# Substitutions at the interface of a nanobody with adenosylcobinamide kinase

The target was adenosylcobinamide kinase from Eubacteriales: MILITGGSFQGKTEFAVMRFPERERIVHFEEQVRDWIREGLDPICQTERLVKEHPDSVVVIDEIGSGIVPMNQEERIWREAVGRAGCKIAESAVEVYRVMSGIGIRIK

The starting nanobody, numbered sequentially along its chain, was: QLQLVESGGGLVQAGGSLRLSCTASGSSYLMGWFRQGPGKEREFVAYINLGSGRTYYADSVKGRFTISRDNAKNTLYLQMNSLKSEDTAVYYCAADTLERIQGLVWGKGTRVTVSS

The two are predicted to dock like this:
């Protein structure tokens, strides 16, 4: 499993396609976590299933930054879940990249 | 259901130019070109985000190759100038759709041979 992370609009999906064109991609994983929460599913349990079912995939996650703008409880739950799910993926990943301004830096 | 058809490959002398075309039968988000030289792995060449228009190039082709799209014809182009023998490869059109879990969709490829 490969993990690609970075801020929104930093070119993460483009980097994933350029670097790992032959691999299956799971894009916008932060939105998948949101969908699981809204479906009443445990995002960590679902992330563990995803790691087992797609062990050779490339997972793309937005780094959800802290804003000064107040967030409602649903957004706080979502942000925490994305952070925890991302850590679970990073533990299983053989390579981790952070993309900033279209430049991918390997950090694992 | 997305299908990609490349054309425009052929034999060209070093220093020459060639334009590849790729016609798509459906919608995509990202389109690009990859190539596979003899005994090598398939490598990235050029790429365009169809929403933003942002383009990306491999360092080895930057300044020599230009990717573009004709939206009316749903056709992707790769203009290849100042060709080198190292550019000899089968060139593949590739497209990415908006599906969350997906691989690239690949064309059949078109052969480019650069003679010295």
């Amino acid at each position: 499993m490969i993990l690609i992370t970075g801020g929104s609009f930093q070119g993460k999906t483009e980097f994933a396609v350029m670097r790992f064109p032959e691999r299956e991609r799971i894009v916008h994983f932060e939105e998948q976590v949101r969908d699981w929460i809204r479906e009443g599913l445990d995002p960590i349990c679902q992330t563990e299933r995803l790691v087992k079912e797609h062990p050779d995939s490339v997972v793309v996650i937005d780094e959800i930054g802290s804003g000064i703008v107040p967030m409602n409880q649903e957004e706080r739950i979502w942000r925490e879940a994305v952070g925890r799910a991302g850590c679970k993926i990073a533990e299983s990943a053989v390579e981790v990249y952070r993309v900033m301004s279209g430049i991918g830096i390997r950090i694992k | 259901q997305l299908q990609l058809v490349e054309s425009g490959g052929g034999l060209v002398q070093a220093g020459g130019s060639l334009r590849l075309s790729c016609t798509a039968s459906g919608s995509s988000y990202l389109m690009g070109w990859f190539r596979q030289g003899p005994g090598k792995e398939r490598e990235f060449v050029a790429y365009i985000n169809l929403g933003s228009g942002r383009t990306y190039y491999a360092d080895s082709v930057k300044g020599r190759f230009t990717i573009s799209r004709d939206n009316a014809k749903n056709t992707l182009y790769l203009q290849m100038n100042s060709l080198k023998s190292e550019d000899t490869a089968v060139y593949y059109c590739a497209a990415d759709t908006l599906e969350r879990i997906q691989g690239l969709v690949w064309g059949k490829g078109t052969r480019v041979t650069v003679s010295s």

All structures and binding effects described here were computed rather than measured, and they may be mistaken.

## The CDR3 loop and nearby framework

The first step was Arg100Ile, in the binder's third complementarity-determining region (CDR3). Arg100 had formed a backbone-to-backbone hydrogen bond with target Val27, rested against Glu31 and Gln32, and made a salt bridge with Asp35. Predicted affinity was compromised, and the starting design remained the parent. The variant could not be placed reliably on the target, but isoleucine presumably lacked the reach and charge that suited this acidic patch.

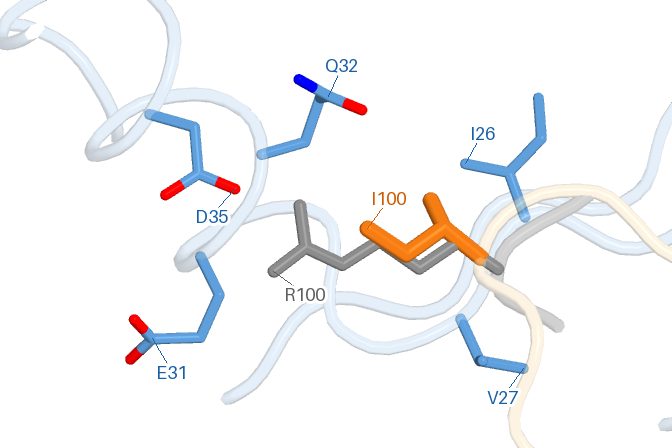
Arg100Ile beside target Ile26, Val27, Glu31, Gln32 and Asp35, with the old side chain in gray, the new one in orange and target residues in blue. Each close-up shows one of several predicted models, with close polar atoms joined by dashes; only those that persist from model to model count as bonds in the text.

Tyr47Trp/Ile101Trp was evaluated next. In the binder, framework Tyr47 had lain against target Glu14, Val17 and Met18, and Ile101 against target Glu24 and Ile26. This variant was predicted to bind more weakly than the parent and was set aside. No dependable complex emerged. The added bulk may have been hard to accommodate, although this step could not separate the two substitutions.

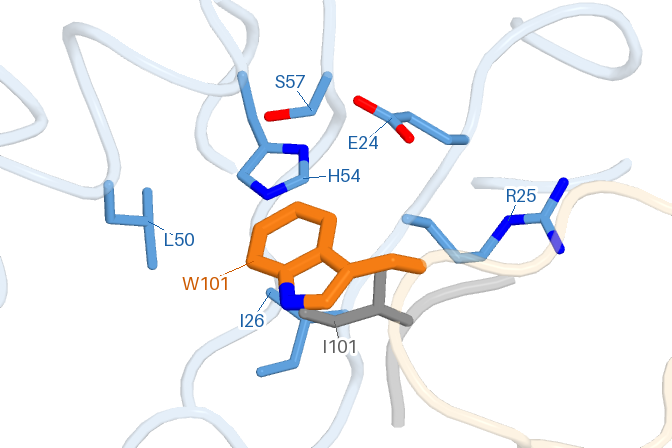
Ile101Trp, one of the paired substitutions, near target Glu24, Arg25, Ile26, Leu50, His54 and Ser57.

Glu99Gly removed a CDR3 side chain that had only grazed target Val27. When modelled, it appeared to enhance binding, and the variant became the parent. Glycine also only grazed Val27, but binder Gln102 gained contact with that residue, while Ile101 lost target Ile26 and Leu104 lost target Arg25. Glycine's backbone freedom may have let the loop settle more comfortably.

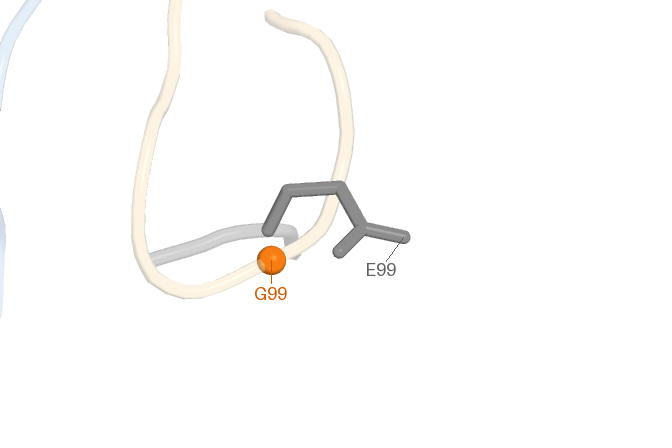
Glu99Gly, with no target residue close enough to be drawn.

Asp96Trp replaced the binder's salt bridge to target Arg25 with a large aromatic ring. Computed affinity fell, and the parent was kept. Tryptophan lay against target Arg23, Glu24 and Arg25, and binder Arg100 gained contacts with target His28 and Gln32. However, binder Asn49 lost its hydrogen bond to target Glu14, and Leu104 left target Val17 and Pro21. Accommodating the ring seemed to shift the binder at the expense of existing contacts.

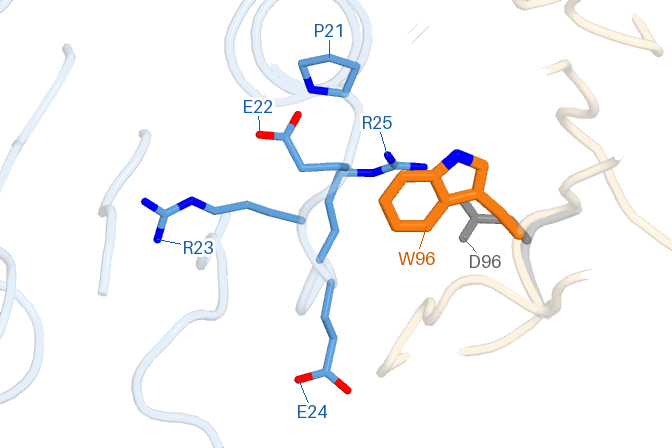
Asp96Trp beside target Pro21 through Arg25, with the old binder superimposed on the new pose.

## The CDR2 flank and positions along CDR3

The next step evaluated Arg54Ile in the binder's CDR2, where arginine had made no persistent contact with the target. The variant was expected to bind about as strongly as the parent and was not adopted. Isoleucine found no lasting partner either, suggesting that the position lay outside the working interface.

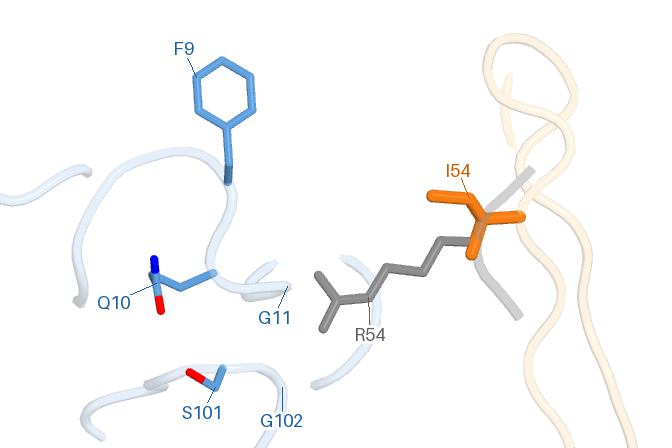
Arg54Ile with target Phe9, Gln10, Gly11, Ser101 and Gly102.

Gly99Leu put a side chain back where the binder's glycine had just brushed target Val27. In the model it appeared to impair binding severely, so glycine stayed. The bound arrangement was too uncertain to interpret, but the result fitted the idea that the loop needed flexibility or very little bulk here.

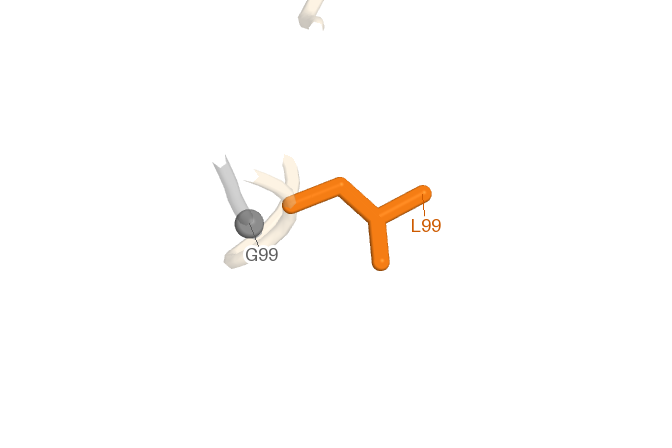
Gly99Leu, with no target residue within drawing distance.

Leu104Trp enlarged a binder residue that had rested on target Val17 and Pro21. Predicted affinity was greatly compromised, and the parent was retained. No trustworthy pose was obtained, though the indole ring was plausibly too large for the space where the target's helix gave way to a loop.

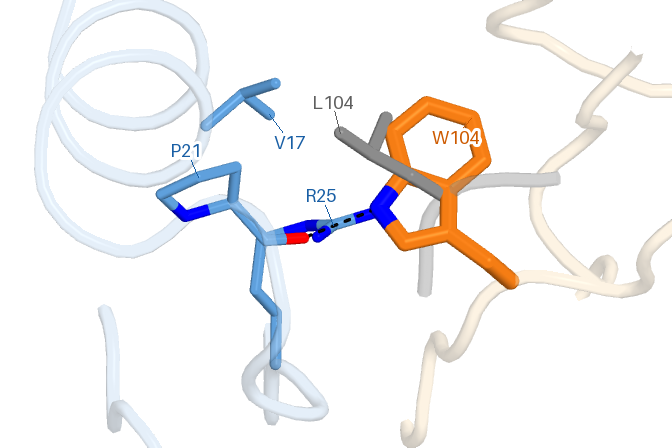
Leu104Trp beside target Val17, Pro21 and Arg25.

Tyr56Phe removed the hydroxyl from a binder ring that had touched target Glu14 and Met18. On evaluation, predicted binding was about as strong as that of the parent, which was kept. Phenylalanine held no steady contact, while binder Leu30 gained one with target Val17. Either the tyrosine contacts contributed little or the new packing offset their loss.

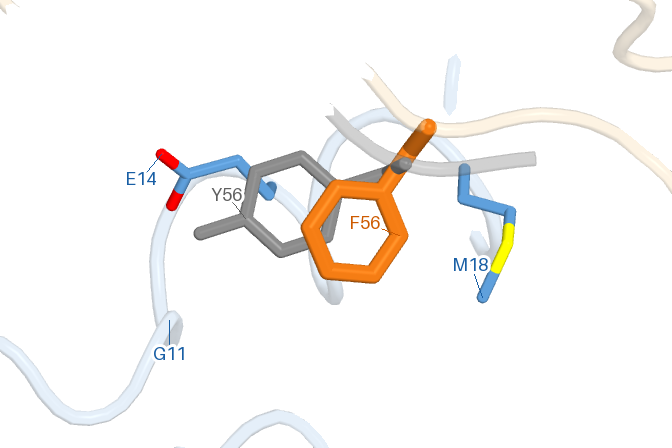
Tyr56Phe near target Gly11, Glu14 and Met18.

Arg54Gln placed a neutral, polar side chain at the binder position where arginine had lacked a stable target partner. As modelled, it appeared to leave binding essentially unaffected, and it was not carried forward. Glutamine also stayed unengaged, so charged, hydrophobic and neutral polar residues all seemed to be tolerated here.

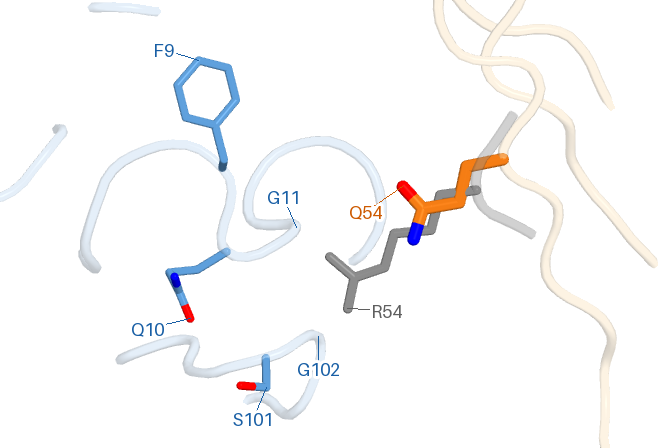
Arg54Gln with target Phe9, Gln10, Gly11, Ser101 and Gly102.

## The segment alongside target Arg25

Gln102Asn shortened a binder residue that had shared a backbone hydrogen bond with target Arg25 and lain against both Arg25 and Val27. Computed affinity was reduced, and glutamine was retained. Asparagine preserved the hydrogen bond but lost the packing, although binder Ile101 regained target Ile26. The extra methylene of glutamine probably supplied useful reach.

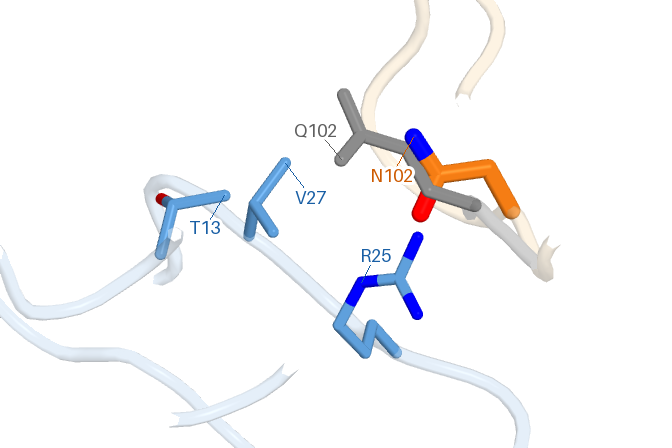
Gln102Asn beside target Thr13, Arg25 and Val27.

Ile101Tyr was then evaluated, at a position where the parent's isoleucine had contacted target Glu24. The variant was predicted to bind more weakly and was dropped. Tyrosine met target Ile26 and His54 instead of Glu24. Those contacts apparently did not compensate, perhaps because a compact aliphatic side chain fitted better than a ring.

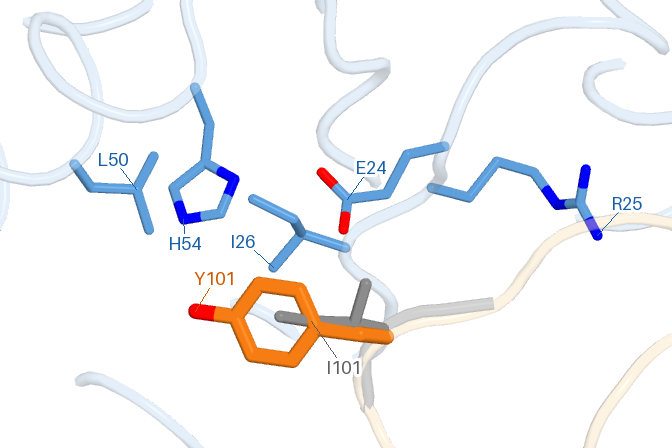
Ile101Tyr among target Glu24, Arg25, Ile26, Leu50 and His54.

Asp96Leu exchanged the binder's salt-bridge partner for target Arg25 for a branched hydrocarbon. Modelling indicated impaired binding, and the parent stood. Leucine made only glancing contact with target Thr13, Val17 and Arg25. Binder Leu30 gained target Val17, but binder Tyr47 lost it, and Tyr56 lost target Glu14. The salt bridge seemed to have been given up without a snug fit in return.

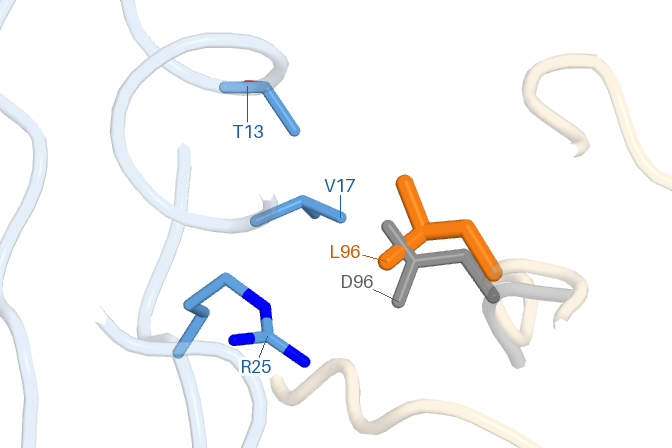
Asp96Leu near target Thr13, Val17 and Arg25.

Leu104Thr introduced a smaller, polar residue where the binder's leucine had sat against target Val17 and Pro21. Predicted affinity improved, and this variant became the parent. Threonine formed hydrogen bonds with target Arg25 and the backbone of Pro21, while the backbone of binder Gly103 gained a hydrogen bond to that same arginine. A short hydroxyl-bearing side chain probably matched the polar groups of this loop better than leucine had.

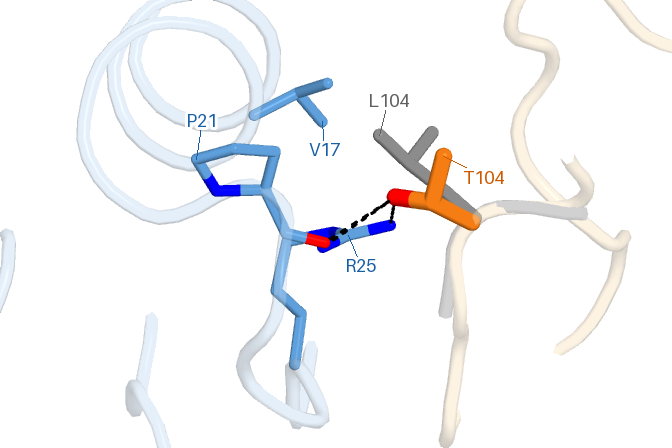
Leu104Thr beside target Val17, Pro21 and Arg25.

## The target helix around Val17 and the adjoining loop

Asn49Gly removed the binder amide that had formed a hydrogen bond with target Glu14. This variant was computed to bind more weakly than the parent and was discarded. Glycine made no lasting contact, and binder Tyr56 lost target Met18. The hydrogen bond may have helped to hold this face of the nanobody against the helix.

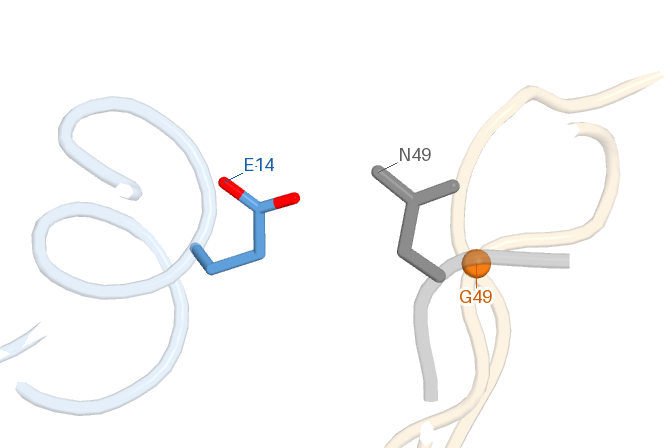
Asn49Gly opposite target Glu14.

Tyr47Trp was next modelled alone, in a parent whose tyrosine rested on target Val17. It appeared to impair predicted binding and was not kept. Tryptophan touched the same residue, so the contacts did not explain the result.

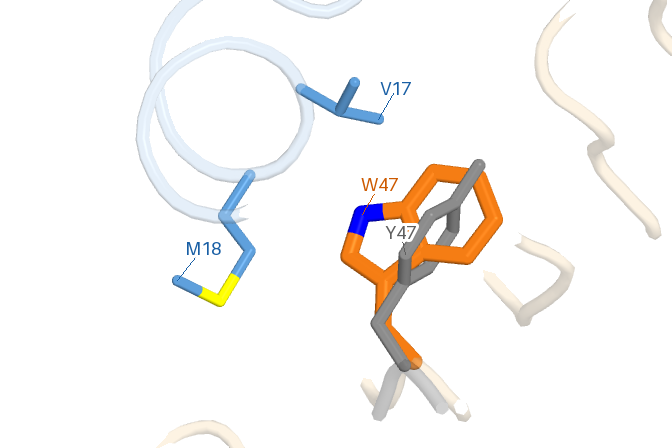
Tyr47Trp beside target Val17 and Met18.

Gly99Asn introduced a small polar side chain where the binder's glycine had lightly touched target Val27. Predicted affinity was severely compromised, and glycine was again retained. No reliable complex was available to inspect. Since glutamate, leucine and asparagine all ranked below glycine despite their different chemistry, the likeliest constraint was loop shape or space.

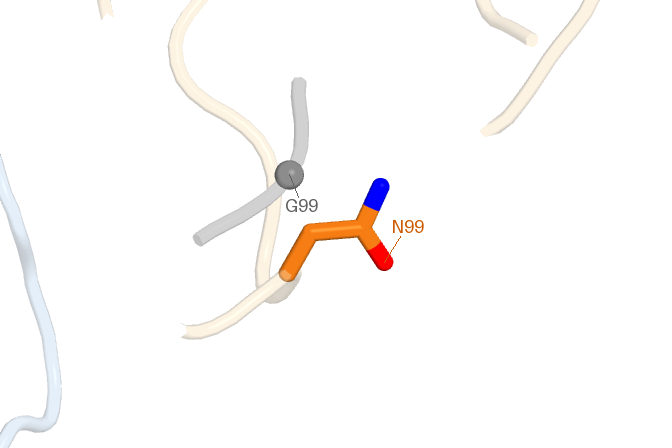
Gly99Asn, with no target residue near enough to be shown.

Asp96Pro was evaluated in a parent whose aspartate touched target Val17 and formed the salt bridge with Arg25. The variant was predicted to bind more strongly and became the parent. Proline kept the Val17 contact without the salt bridge. Binder Tyr29 gained target Thr13, Leu30 exchanged target Thr13 for Val17, and Tyr56 lost target Met18. Unlike leucine or tryptophan, the compact ring may have stiffened the base of CDR3 in a suitable shape. Binder Thr104, absent from those earlier variants, may also have made the salt bridge easier to spare.

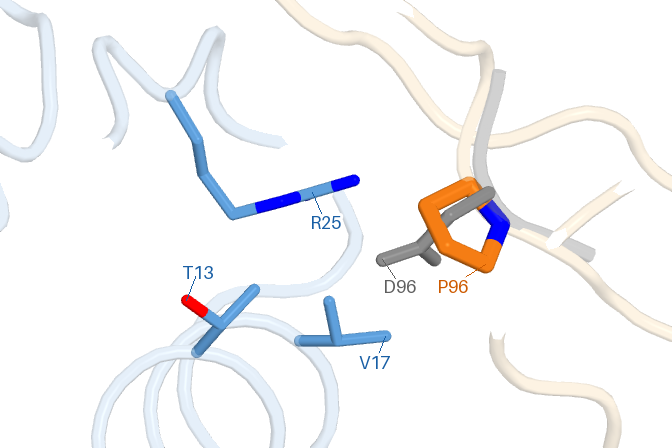
Asp96Pro near target Thr13, Val17 and Arg25.

Thr104Glu placed a negative charge where the binder's threonine had formed hydrogen bonds with target Arg25 and the Pro21 backbone. In the model it appeared to impair binding greatly, and threonine stayed. Glutamate did form a salt bridge with target Arg25, but the bond to Pro21 disappeared and binder Pro96 lost target Val17. Charge pairing seemingly could not make up for a longer side chain unable to donate a hydrogen bond.

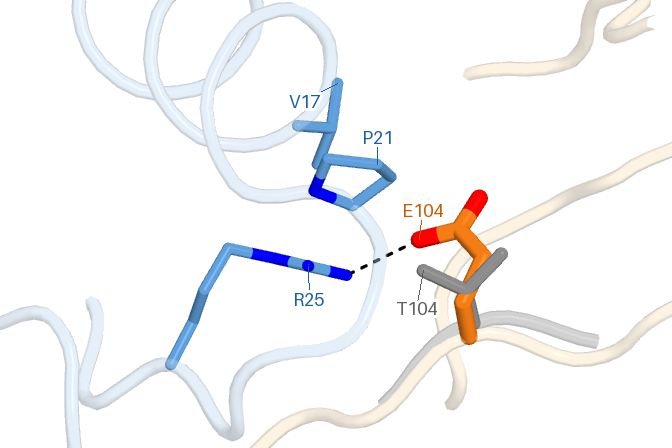
Thr104Glu beside target Val17, Pro21 and Arg25.

Tyr47Asp/Gly103Lys altered two binder positions together. Tyr47 had leaned on target Val17, and the Gly103 backbone had formed a hydrogen bond with target Arg25. Predicted affinity improved, and both substitutions were carried forward. Asp47 had no steady target contact, Lys103 only skimmed target Glu24 and Arg25, and binder Tyr56 regained target Met18. These contacts did not readily explain the gain, and neither substitution could be credited alone.

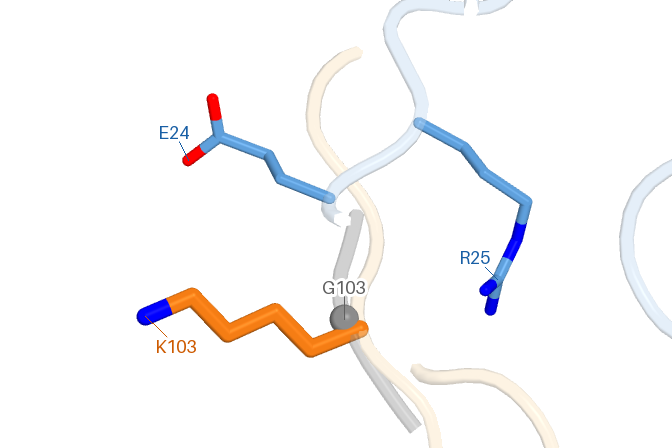
Gly103Lys, one of the paired substitutions, near target Glu24 and Arg25.

## The interface as a whole

The best design overall carried Tyr47Asp/Asp96Pro/Glu99Gly/Gly103Lys/Leu104Thr. It was predicted to bind far better than the starting nanobody, and its interface was modelled with confidence.

Its sequence was: QLQLVESGGGLVQAGGSLRLSCTASGSSYLMGWFRQGPGKEREFVADINLGSGRTYYADSVKGRFTISRDNAKNTLYLQMNSLKSEDTAVYYCAAPTLGRIQKTVWGKGTRVTVSS

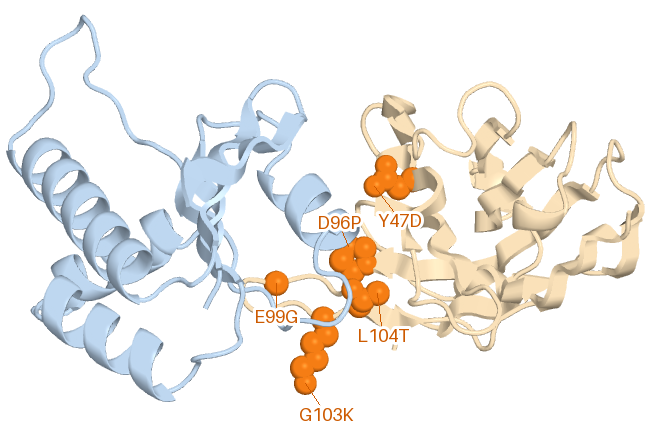
The whole final complex, with the target in pale blue, the binder in pale orange and the side chains that differ from the start as orange spheres.

The predictions favored a CDR3 running along the target loop from Pro21 to Val27, secured by backbone hydrogen bonds from binder Arg100 and Gln102. Binder position 100 suited a long, positive side chain able to reach target Asp35, position 101 a compact aliphatic one, and position 102 an amide long enough to lie against target Val27. At binder position 104, a small hydroxyl-bearing residue engaged both target Pro21 and Arg25. Glycine at 99 and proline at 96 were preferred, probably for the shape they gave the binder's loop.

Against the target helix, the predictions favored keeping binder Asn49 as a hydrogen-bond partner for target Glu14. Binder Tyr29, Leu30 and Phe44 also lay on this helix, while Phe34 and Trp106 met target Pro21 and Arg42 paired with target Glu22, although none of these six was varied. Binder position 54 was permissive, position 56 accepted phenylalanine, and position 47 did not need a ring, at least alongside Lys103.

The choices to avoid in the binder, as far as they were modelled, were larger aromatic residues at 47, 96, 101 and 104, leucine at 96, glutamate at 104, any replacement of Gly99, and shorter side chains at 49, 100 and 102. Near target Arg25, the predictions favored compact residues and well-placed hydrogen bonds over added bulk or a salt bridge for its own sake.